# Fitting a nanobody to the strands and helix of a SpoVG family protein

The chemical problem at this site was to cover greasy side chains while accommodating the charges around them. The target, a SpoVG family protein from an Elusimicrobiota bacterium, offered a strand face with L48, V50 and F59, a neighbouring helix with Y88 and L96, and charged residues such as K52, D78 and E100.

All the structures and outcomes here came from computation, and none from experiment.

Target sequence: MERQKDMLGLETKVRVLREPMAFGSAHLLGFAELVIGGAFVIRDIRILKVGKDGGEAVFVAFPSRRWNGKGEEKKFYDVAFPITAESYRLATASILKAFEEAGAKA

Starting nanobody: QVQLVESGGGLVQAGGSLRLSCAASGSILYINQMGWYRQAPGKQRELVAAINVGDRTKYADSVKGRFTISRDNAKNTVYLQMNSLKPGDTAVYYCNLWGFRHSGTYDYWGQGTQVTVSS

Co-folded model of the target and the binder:
């Protein structure tokens, strides 16, 4: 029986890096995996620290691929991610909470 | 496309309270953090409070203990409860949503709401 509260049955696993790694203009802090309904997994979800003037924040970066389209600069496109606002919020919240709990124990 | 509507600003005496609201319409997919910034005349815009989708909060030191950020996901709304207001809190307050997609960040800003605290 599928759970009423969590229609997708989302489970997350997070691995925090000992030291942040440079990742373009951001810093890679760790990785996550998202298990969906006990049946599918999204791996290679990155946890990134991004700065802007006067502050910084932690973001969840779902898997993406590089695209070399005609006449355009190289771009990245997310390829595996929740496509509804509620599912995106739930998945991202679960990953961020797990990341902060794991980081607090370091 | 996301549109942000701030409300709740106004004139208040020192020691008083105001509650700011920011309602987001349209798709808020990819948003990781919501927050409030303020800008006083002649000063740079500064972060006042932020809350991420995992409910972790941040506050500027100058407002810690007096201001509380919260959100209502059902209404796509973020709130700033401002208590024990001081003349130094006078500023235009801006709602901000900050997201990440396709290996880059982006944000949305409201047009701002004036808060004026008289002594």
């Amino acid at each position: 029986m599928e759970r009423q509260k969590d229609m997708l049955g989302l489970e997350t696993k997070v691995r925090v890096l000992r030291e942040p790694m440079a990742f373009g203009s951001a810093h890679l802090l760790g990785f996550a995996e998202l298990v969906i309904g006990g049946a599918f997994v999204i791996r290679d979800i990155r946890i990134l620290k991004v700065g802007k003037d006067g502050g910084e924040a932690v973001f969840v970066a779902f898997p993406s691929r590089r695209w070399n389209g005609k006449g355009e600069e190289k771009k990245f496109y997310d390829v595996a991610f929740p496509i509804t606002a509620e599912s995106y919020r739930l998945a991202t919240a679960s990953i961020l909470k797990a990341f902060e709990e794991a980081g607090a124990k370091a | 496309q996301v549109q942000l509507v701030e409300s709740g600003g106004g004139l208040v005496q020192a020691g008083g309270s105001l509650r700011l609201s920011c309602a987001a319409s349209g798709s808020i997919l990819y948003i990781n953090q919501m927050g409030w910034y303020r800008q006083a005349p002649g000063k740079q815009r500064e972060l006042v409070a932020a809350i991420n989708v995992g409910d972790r909060t941040k506050y500027a030191d100058s407002v810690k203990g007096r201001f509380t950020i919260s959100r209502d996901n059902a209404k796509n709304t973020v709130y700033l409860q401002m208590n024990s207001l001081k003349p130094g809190d006078t500023a235009v307050y801006y709602c901000n949503l900050w997201g990440f997609r396709h290996s880059g960040t982006y944000d949305y800003w409201g047009q701002g709401t004036q808060v004026t605290v008289s002594s």

Numbering runs sequentially along each chain, without an antibody scheme. Replacements always refer to the nanobody, and each trial was compared with the incumbent, the best design up to then.

## The helix and the strand edge

Trial 1 was V53I+H102N. In CDR2, V53 lay against target R89, T92 and A93; in CDR3, H102 touched target F76, Y77 and D78. The model returned improved binding, making this the incumbent. I53 traded A93 for Y88, while N102 kept both hydrogen bonds to D78, and nanobody R71 no longer sat near the like-charged target R89. Better helix packing may have helped, but neither replacement was isolated.

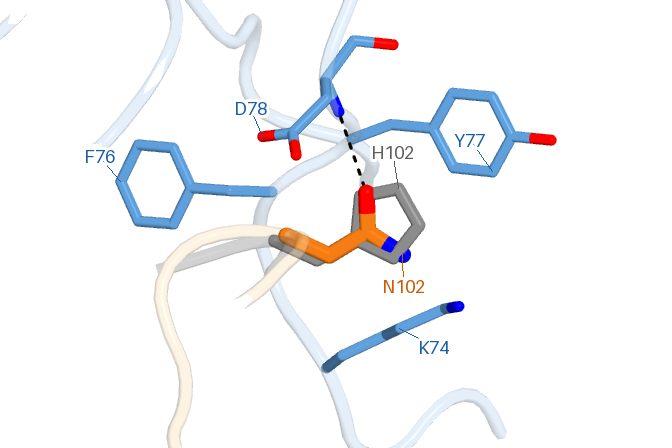
H102N near target F76, Y77 and D78, with the old side chain gray, the new one orange and target residues blue. Throughout, dashed lines are the polar contacts of just the one model drawn; only those that persist from model to model count as bonds in the text.

Trial 2 logged G99A+N102E+D107Y. G99 grazed target F59, N102 hydrogen-bonded to target D78, and D107 formed a salt bridge with target K52. Predicted affinity worsened sharply. The model could not place the variant reliably, so repulsion between the new glutamate and D78 remained only a guess.

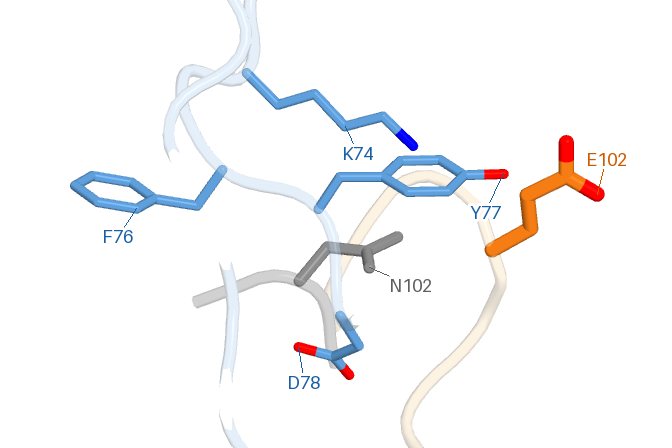
N102E laid onto the earlier pose, near target F76, Y77 and D78.

Trial 3 made L29F+Y30R in CDR1, where L29 touched target I83, T84, A85 and Y88, and Y30 touched F81 and Y88. The thing to know is that the pair weakened the predicted interaction. F29 kept only A85 and Y88, and R30 exchanged F81 for a salt bridge with D78. The charge pair apparently did not repay the lost packing.

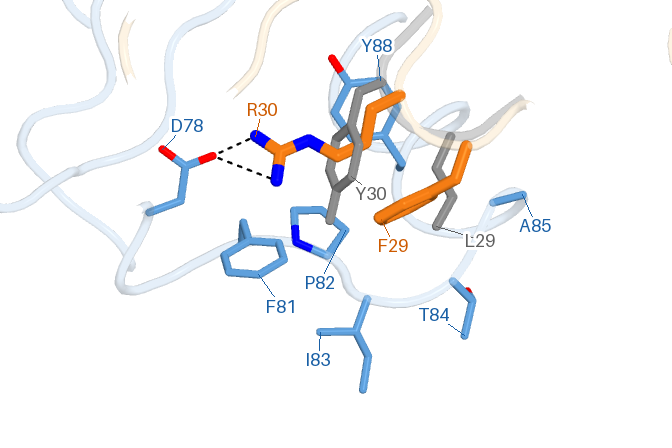
L29F+Y30R with target D78, F81, A85 and Y88.

Trial 4 was I53V+S103D. I53 rested on target Y88, R89 and T92, while S103 hydrogen-bonded to target S64 and touched F76. Modelled binding was badly impaired, with no trustworthy pose. Valine had been accommodated in the starting design, so suspicion fell more on the aspartate.

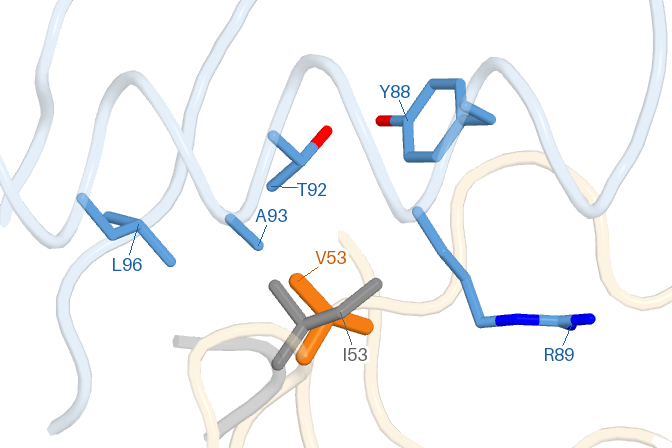
I53V against target Y88, R89 and T92.

Trial 5 logged I31P+S103N. I31 only brushed target Y88, and S103 still met S64 and F76. Expected affinity worsened. P31 remained marginal, N103 lost the S64 hydrogen bond, and nanobody Y30 left target F81. Proline may have altered CDR1, or asparagine may have fitted poorly.

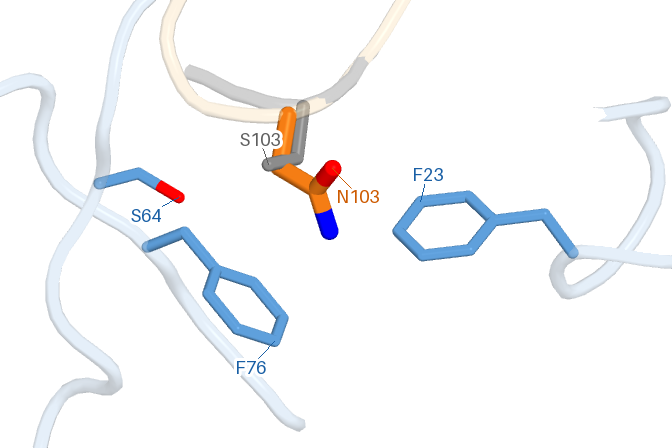
S103N beside target F23, S64 and F76.

## CDR2 and the strand face

Trial 6 made G54A+R56S. Nanobody G54 hardly reached target A93, L96 and K97, while R56 formed a salt bridge with target E100. The pair strengthened the predicted interaction and was carried forward. A54 packed against L96 and K97, S56 hydrogen-bonded to E100, and nanobody Q33 and W98 gained target A57 and G51, respectively. Short side chains plausibly let CDR2 settle against the helix.

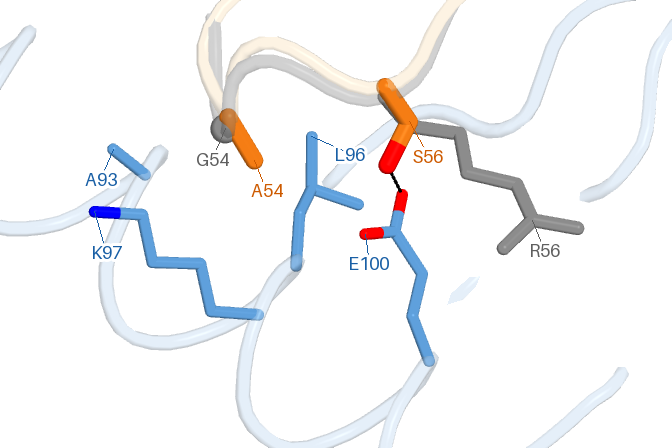
G54A+R56S along target A93, L96, K97 and E100.

Trial 7 was I53R+W98S+F100L. I53 sat on the target helix, W98 spread over target V50, G51, K52, E56, A57 and F59, and F100 covered L48, F59 and A61. The model gave greatly impaired binding and no dependable placement. Removing both aromatics probably stripped the strand face, although arginine near target R89 could also have hurt.

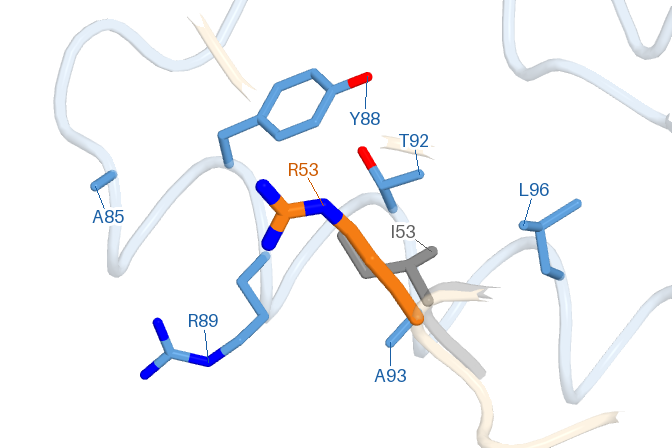
I53R laid onto the earlier pose, near target Y88, R89 and T92.

Trial 8 logged Q33L+N102D. Q33 touched target A57, and N102 met F76, Y77 and D78. Predicted affinity fell. L33 barely reached A57, and D102 kept the hydrogen bonds but put its negative charge beside D78. Nanobody T105 also lost target F59. Repulsion was a likely contributor, since aspartate has nearly asparagine's shape.

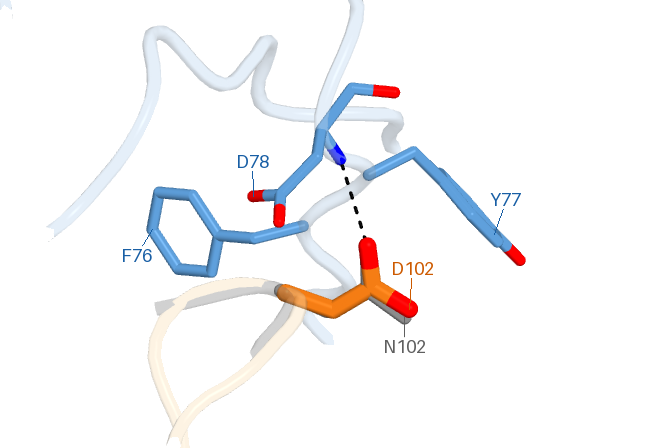
N102D beside target F76, Y77 and D78.

Trial 9 made N52M+N102Y. Nanobody N52 by now hydrogen-bonded to target E100, and N102 to D78. The computed interaction became much weaker. M52 found no stable partner, and nanobody S56 also lost E100. Y102 gave up D78 to bond with target R46 and lie on F23, A61, S64 and F76. The added packing seemingly could not replace the polar anchors.

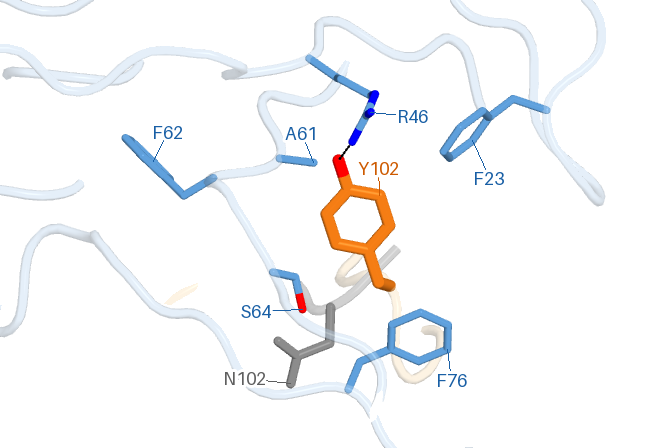
N102Y with target F23, R46, S64 and F76, the old binder laid onto the new pose.

Trial 10 was Q33N+N52K, changing the partners of target A57 and E100. Modelled binding was severely impaired. N33 merely skimmed target F59, and the new lysine made no lasting contact despite the acidic E100. Nanobody I53 and A54 lost target R89 and K97, suggesting that CDR2 had shifted.

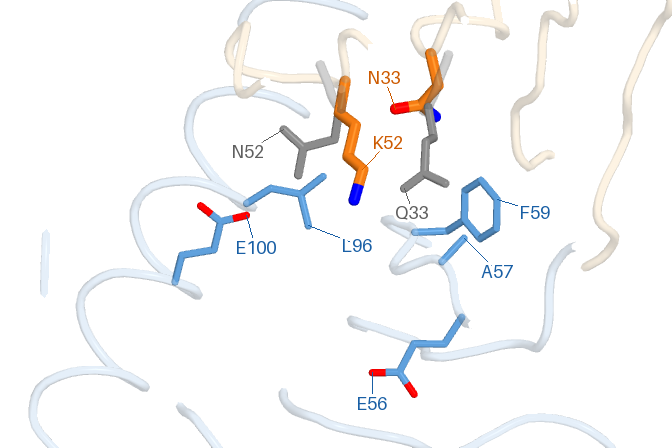
Q33N+N52K with target A57, F59, L96 and E100.

Trial 11 logged A54H+S103Y. A54 lay on target L96 and K97, and S103 on F76 with its bond to S64. Expected affinity dropped steeply. H54 moved to target T92 and A93, Y103 reached F23, L48, F76 and R46, and nanobody N52 lost E100. The larger rings may have found their contacts by displacing the loops.

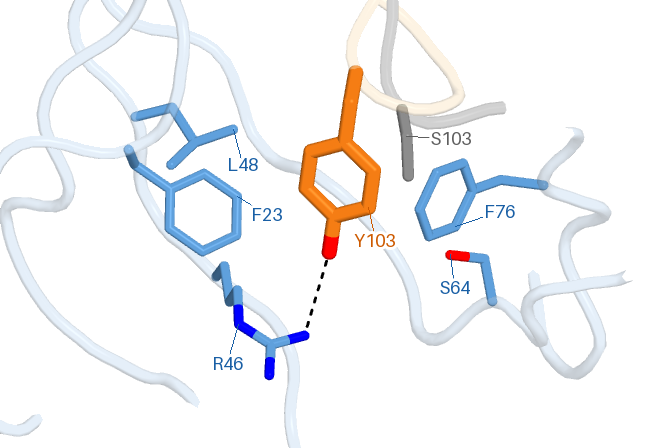
S103Y among target F23, R46, L48 and F76.

## CDR1 and CDR3 around Y88 and D78

Trial 12 made L29I+S103G+D107A. L29 then touched only target A85, S103 met S64 and F76, and D107 paired with target K52. The predicted interaction strengthened, and this became the incumbent. I29 added Y88, G103 barely met the target, and A107 had no steady partner. Nanobody Y37 and W98 gained target G55, while N102 left F76. Isoleucine's packing or glycine's flexibility may have helped; the combination evidently managed without the salt bridge and the S64 bond.

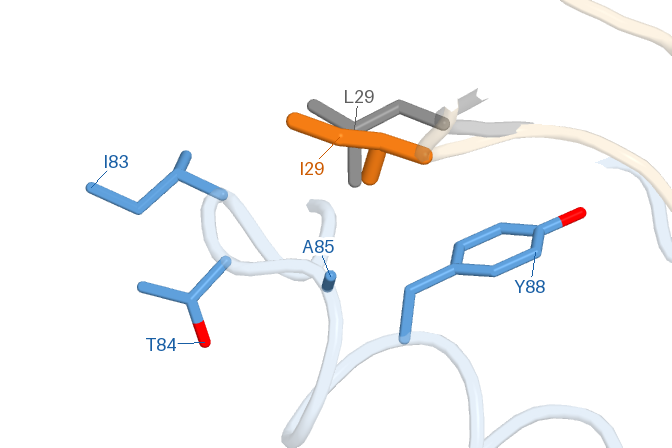
L29I near target I83, T84, A85 and Y88.

Trial 13 was A54G+S56R+R101T. A54 touched target A93, L96 and K97, S56 bonded to E100, and R101 paired with D78 while resting on F81. The model showed heavily impaired binding. The glycine only grazed A93, R56 touched E100 without a salt bridge, and T101 lost steady contact. Undoing trial 6 and removing the D78 charge partner probably both cost something.

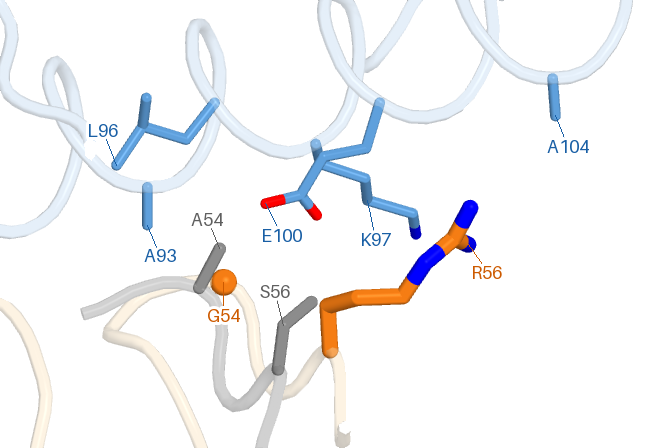
A54G+S56R along target A93, L96, K97 and E100.

Trial 14 logged G99Y+R101L. G99 skimmed target F59, and R101 held D78 and F81. Predicted affinity worsened. Y99 added no real packing, and L101 barely reached D78. Although nanobody K58 traded a backbone bond for a salt bridge with target E56, the result again suggested that D78 preferred a positive partner.

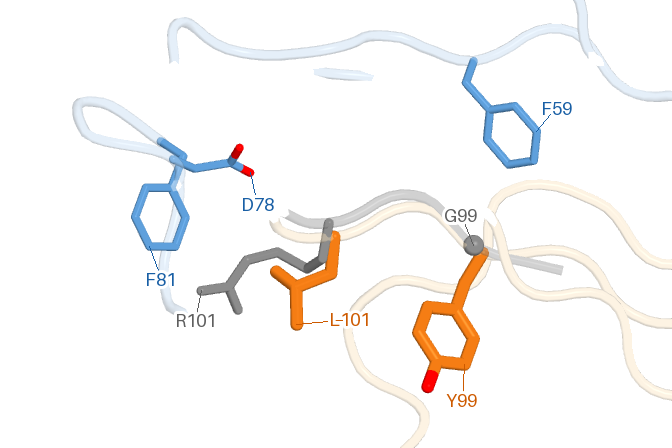
G99Y+R101L near target F59, D78 and F81.

Trial 15 made I28L+W98R+G103D. I28 brushed target A85, G103 brushed F76 and D78, and W98 covered the patch around V50 and F59. The modelled interaction weakened greatly. R98 bonded to target G55's backbone and kept A57 and F59, but lost V50, K52 and E56. Neither L28 nor D103 held a contact. Arginine was probably a poor substitute for the broad indole ring.

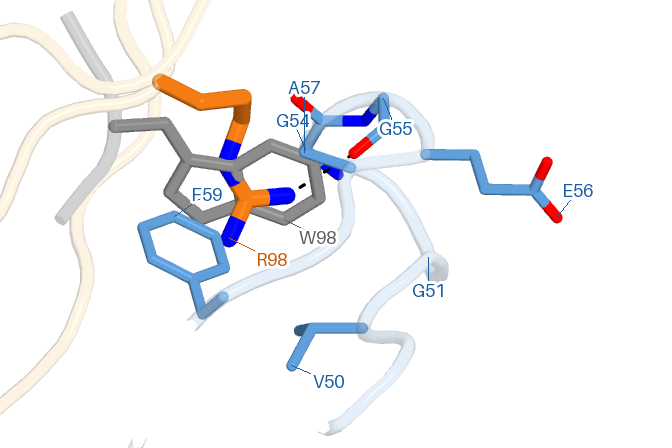
W98R over target V50, G55, A57 and F59.

## The middle of the site

Trial 16 was N32T+N52Y. N32 bridged strand and helix, touching target F59 and hydrogen-bonding to Y88, while N52 bonded to E100. Computed binding was far poorer. T32 only leaned on Y88, and Y52 barely met target E56. As with methionine and lysine, a larger residue at 52 came with loss of the E100 bond, suggesting that asparagine's short polar reach mattered.

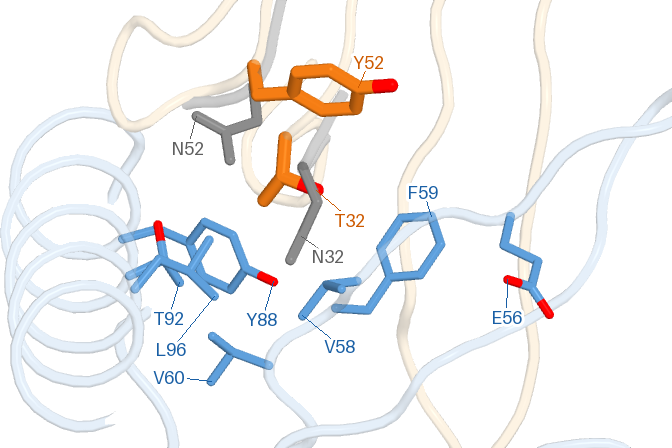
N32T+N52Y with target E56, F59 and Y88.

Trial 17 logged I29Q+Q33E+G99W. I29 touched target A85 and Y88, Q33 touched A57, and G99 grazed F59. Expected affinity worsened greatly. Q29 lost Y88, E33 hovered near target E56 and A57, and W99 gained nothing. Nanobody Y30 also left target F81 and P82, so a loosened CDR1 was a plausible cause.

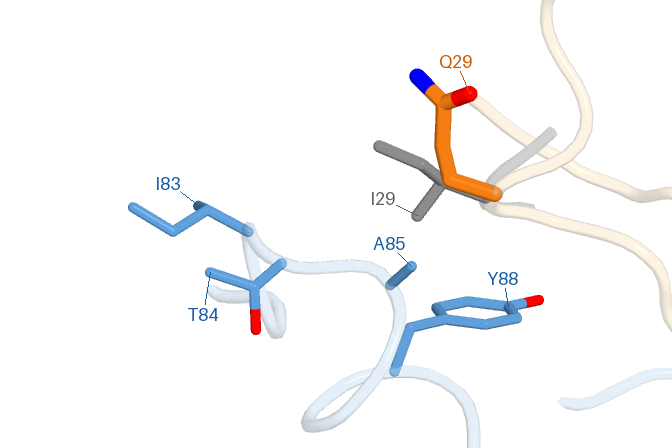
I29Q beside target A85 and Y88.

Trial 18 made Y30N+Q33Y+N102D. Y30 lay on target F81 and Y88 and bonded to P82's backbone, Q33 touched A57, and N102 met Y77 and D78. The predicted interaction was much weaker. Y33 added target V58 and F59, but N30 kept only Y88, and D102 again put like charge beside D78. Those costs may have masked any benefit from Y33.

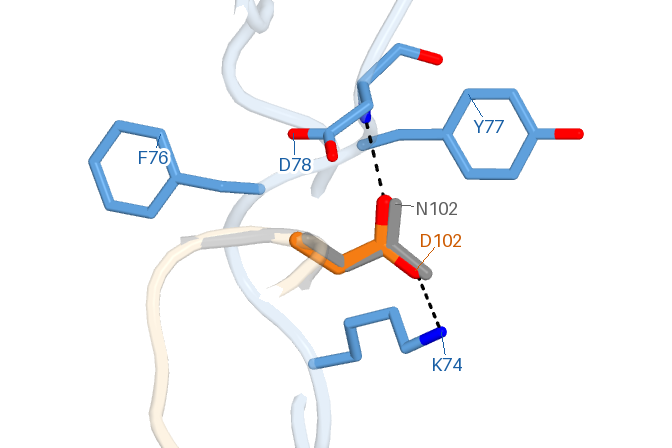
N102D next to target Y77 and D78.

Trial 19 was S56T+F100S. S56 bonded to target E100, and nanobody F100 covered target L48, F59 and A61. The model gave impaired binding. T56 preserved its bond, whereas S100 kept F59 and bonded to Y88 but lost L48 and A61. CDR1 shed contacts too. Losing the phenyl ring seemed the likelier cause.

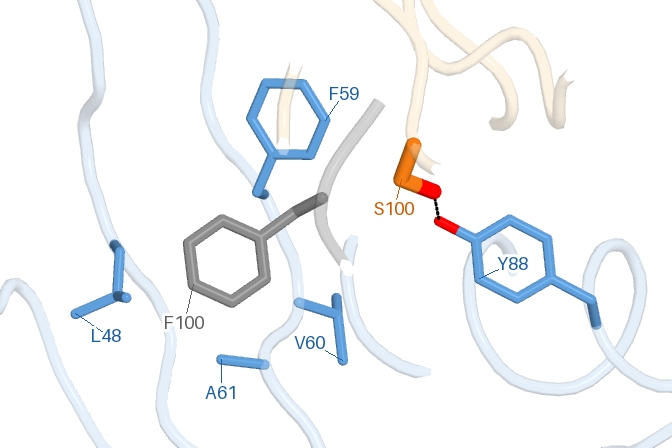
F100S with target L48, F59, A61 and Y88.

## What this target wants

The best design came from trial 12 and carried L29I+V53I+G54A+R56S+H102N+S103G+D107A. Its interface was modelled confidently, and its predicted binding was far better than the starting nanobody's.

Final nanobody: QVQLVESGGGLVQAGGSLRLSCAASGSIIYINQMGWYRQAPGKQRELVAAINIADSTKYADSVKGRFTISRDNAKNTVYLQMNSLKPGDTAVYYCNLWGFRNGGTYAYWGQGTQVTVSS

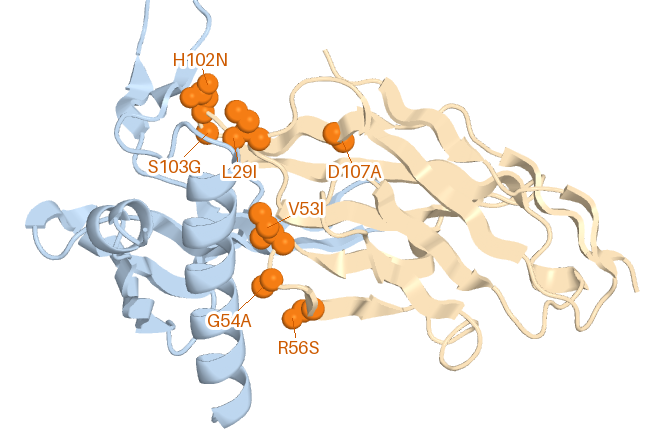
The final complex, with the target pale blue, the binder pale orange and side chains that differ from the start as orange spheres.

The predictions favored large aromatics on the strand face, with nanobody W98 and F100 covering target L48, V50 and F59. Around target Y88, they favored aliphatic I29 and I53, aromatic Y30 and a hydrogen bond from N32. Further along the helix, compact residues did best: nanobody A54 against target L96 and K97, and N52 and S56 bonding to E100. At target D78, the preferred arrangement was positive R101 beside neutral N102, followed by a small residue at 103.

The predictions went against acids at nanobody 102 or 103, bulky residues at 52, 54 or 99, and giving up the aromatics or R101. Since replacements always came in groups, these preferences remained inferences, but a new salt bridge or ring contact repeatedly failed to help when established contacts were lost alongside it.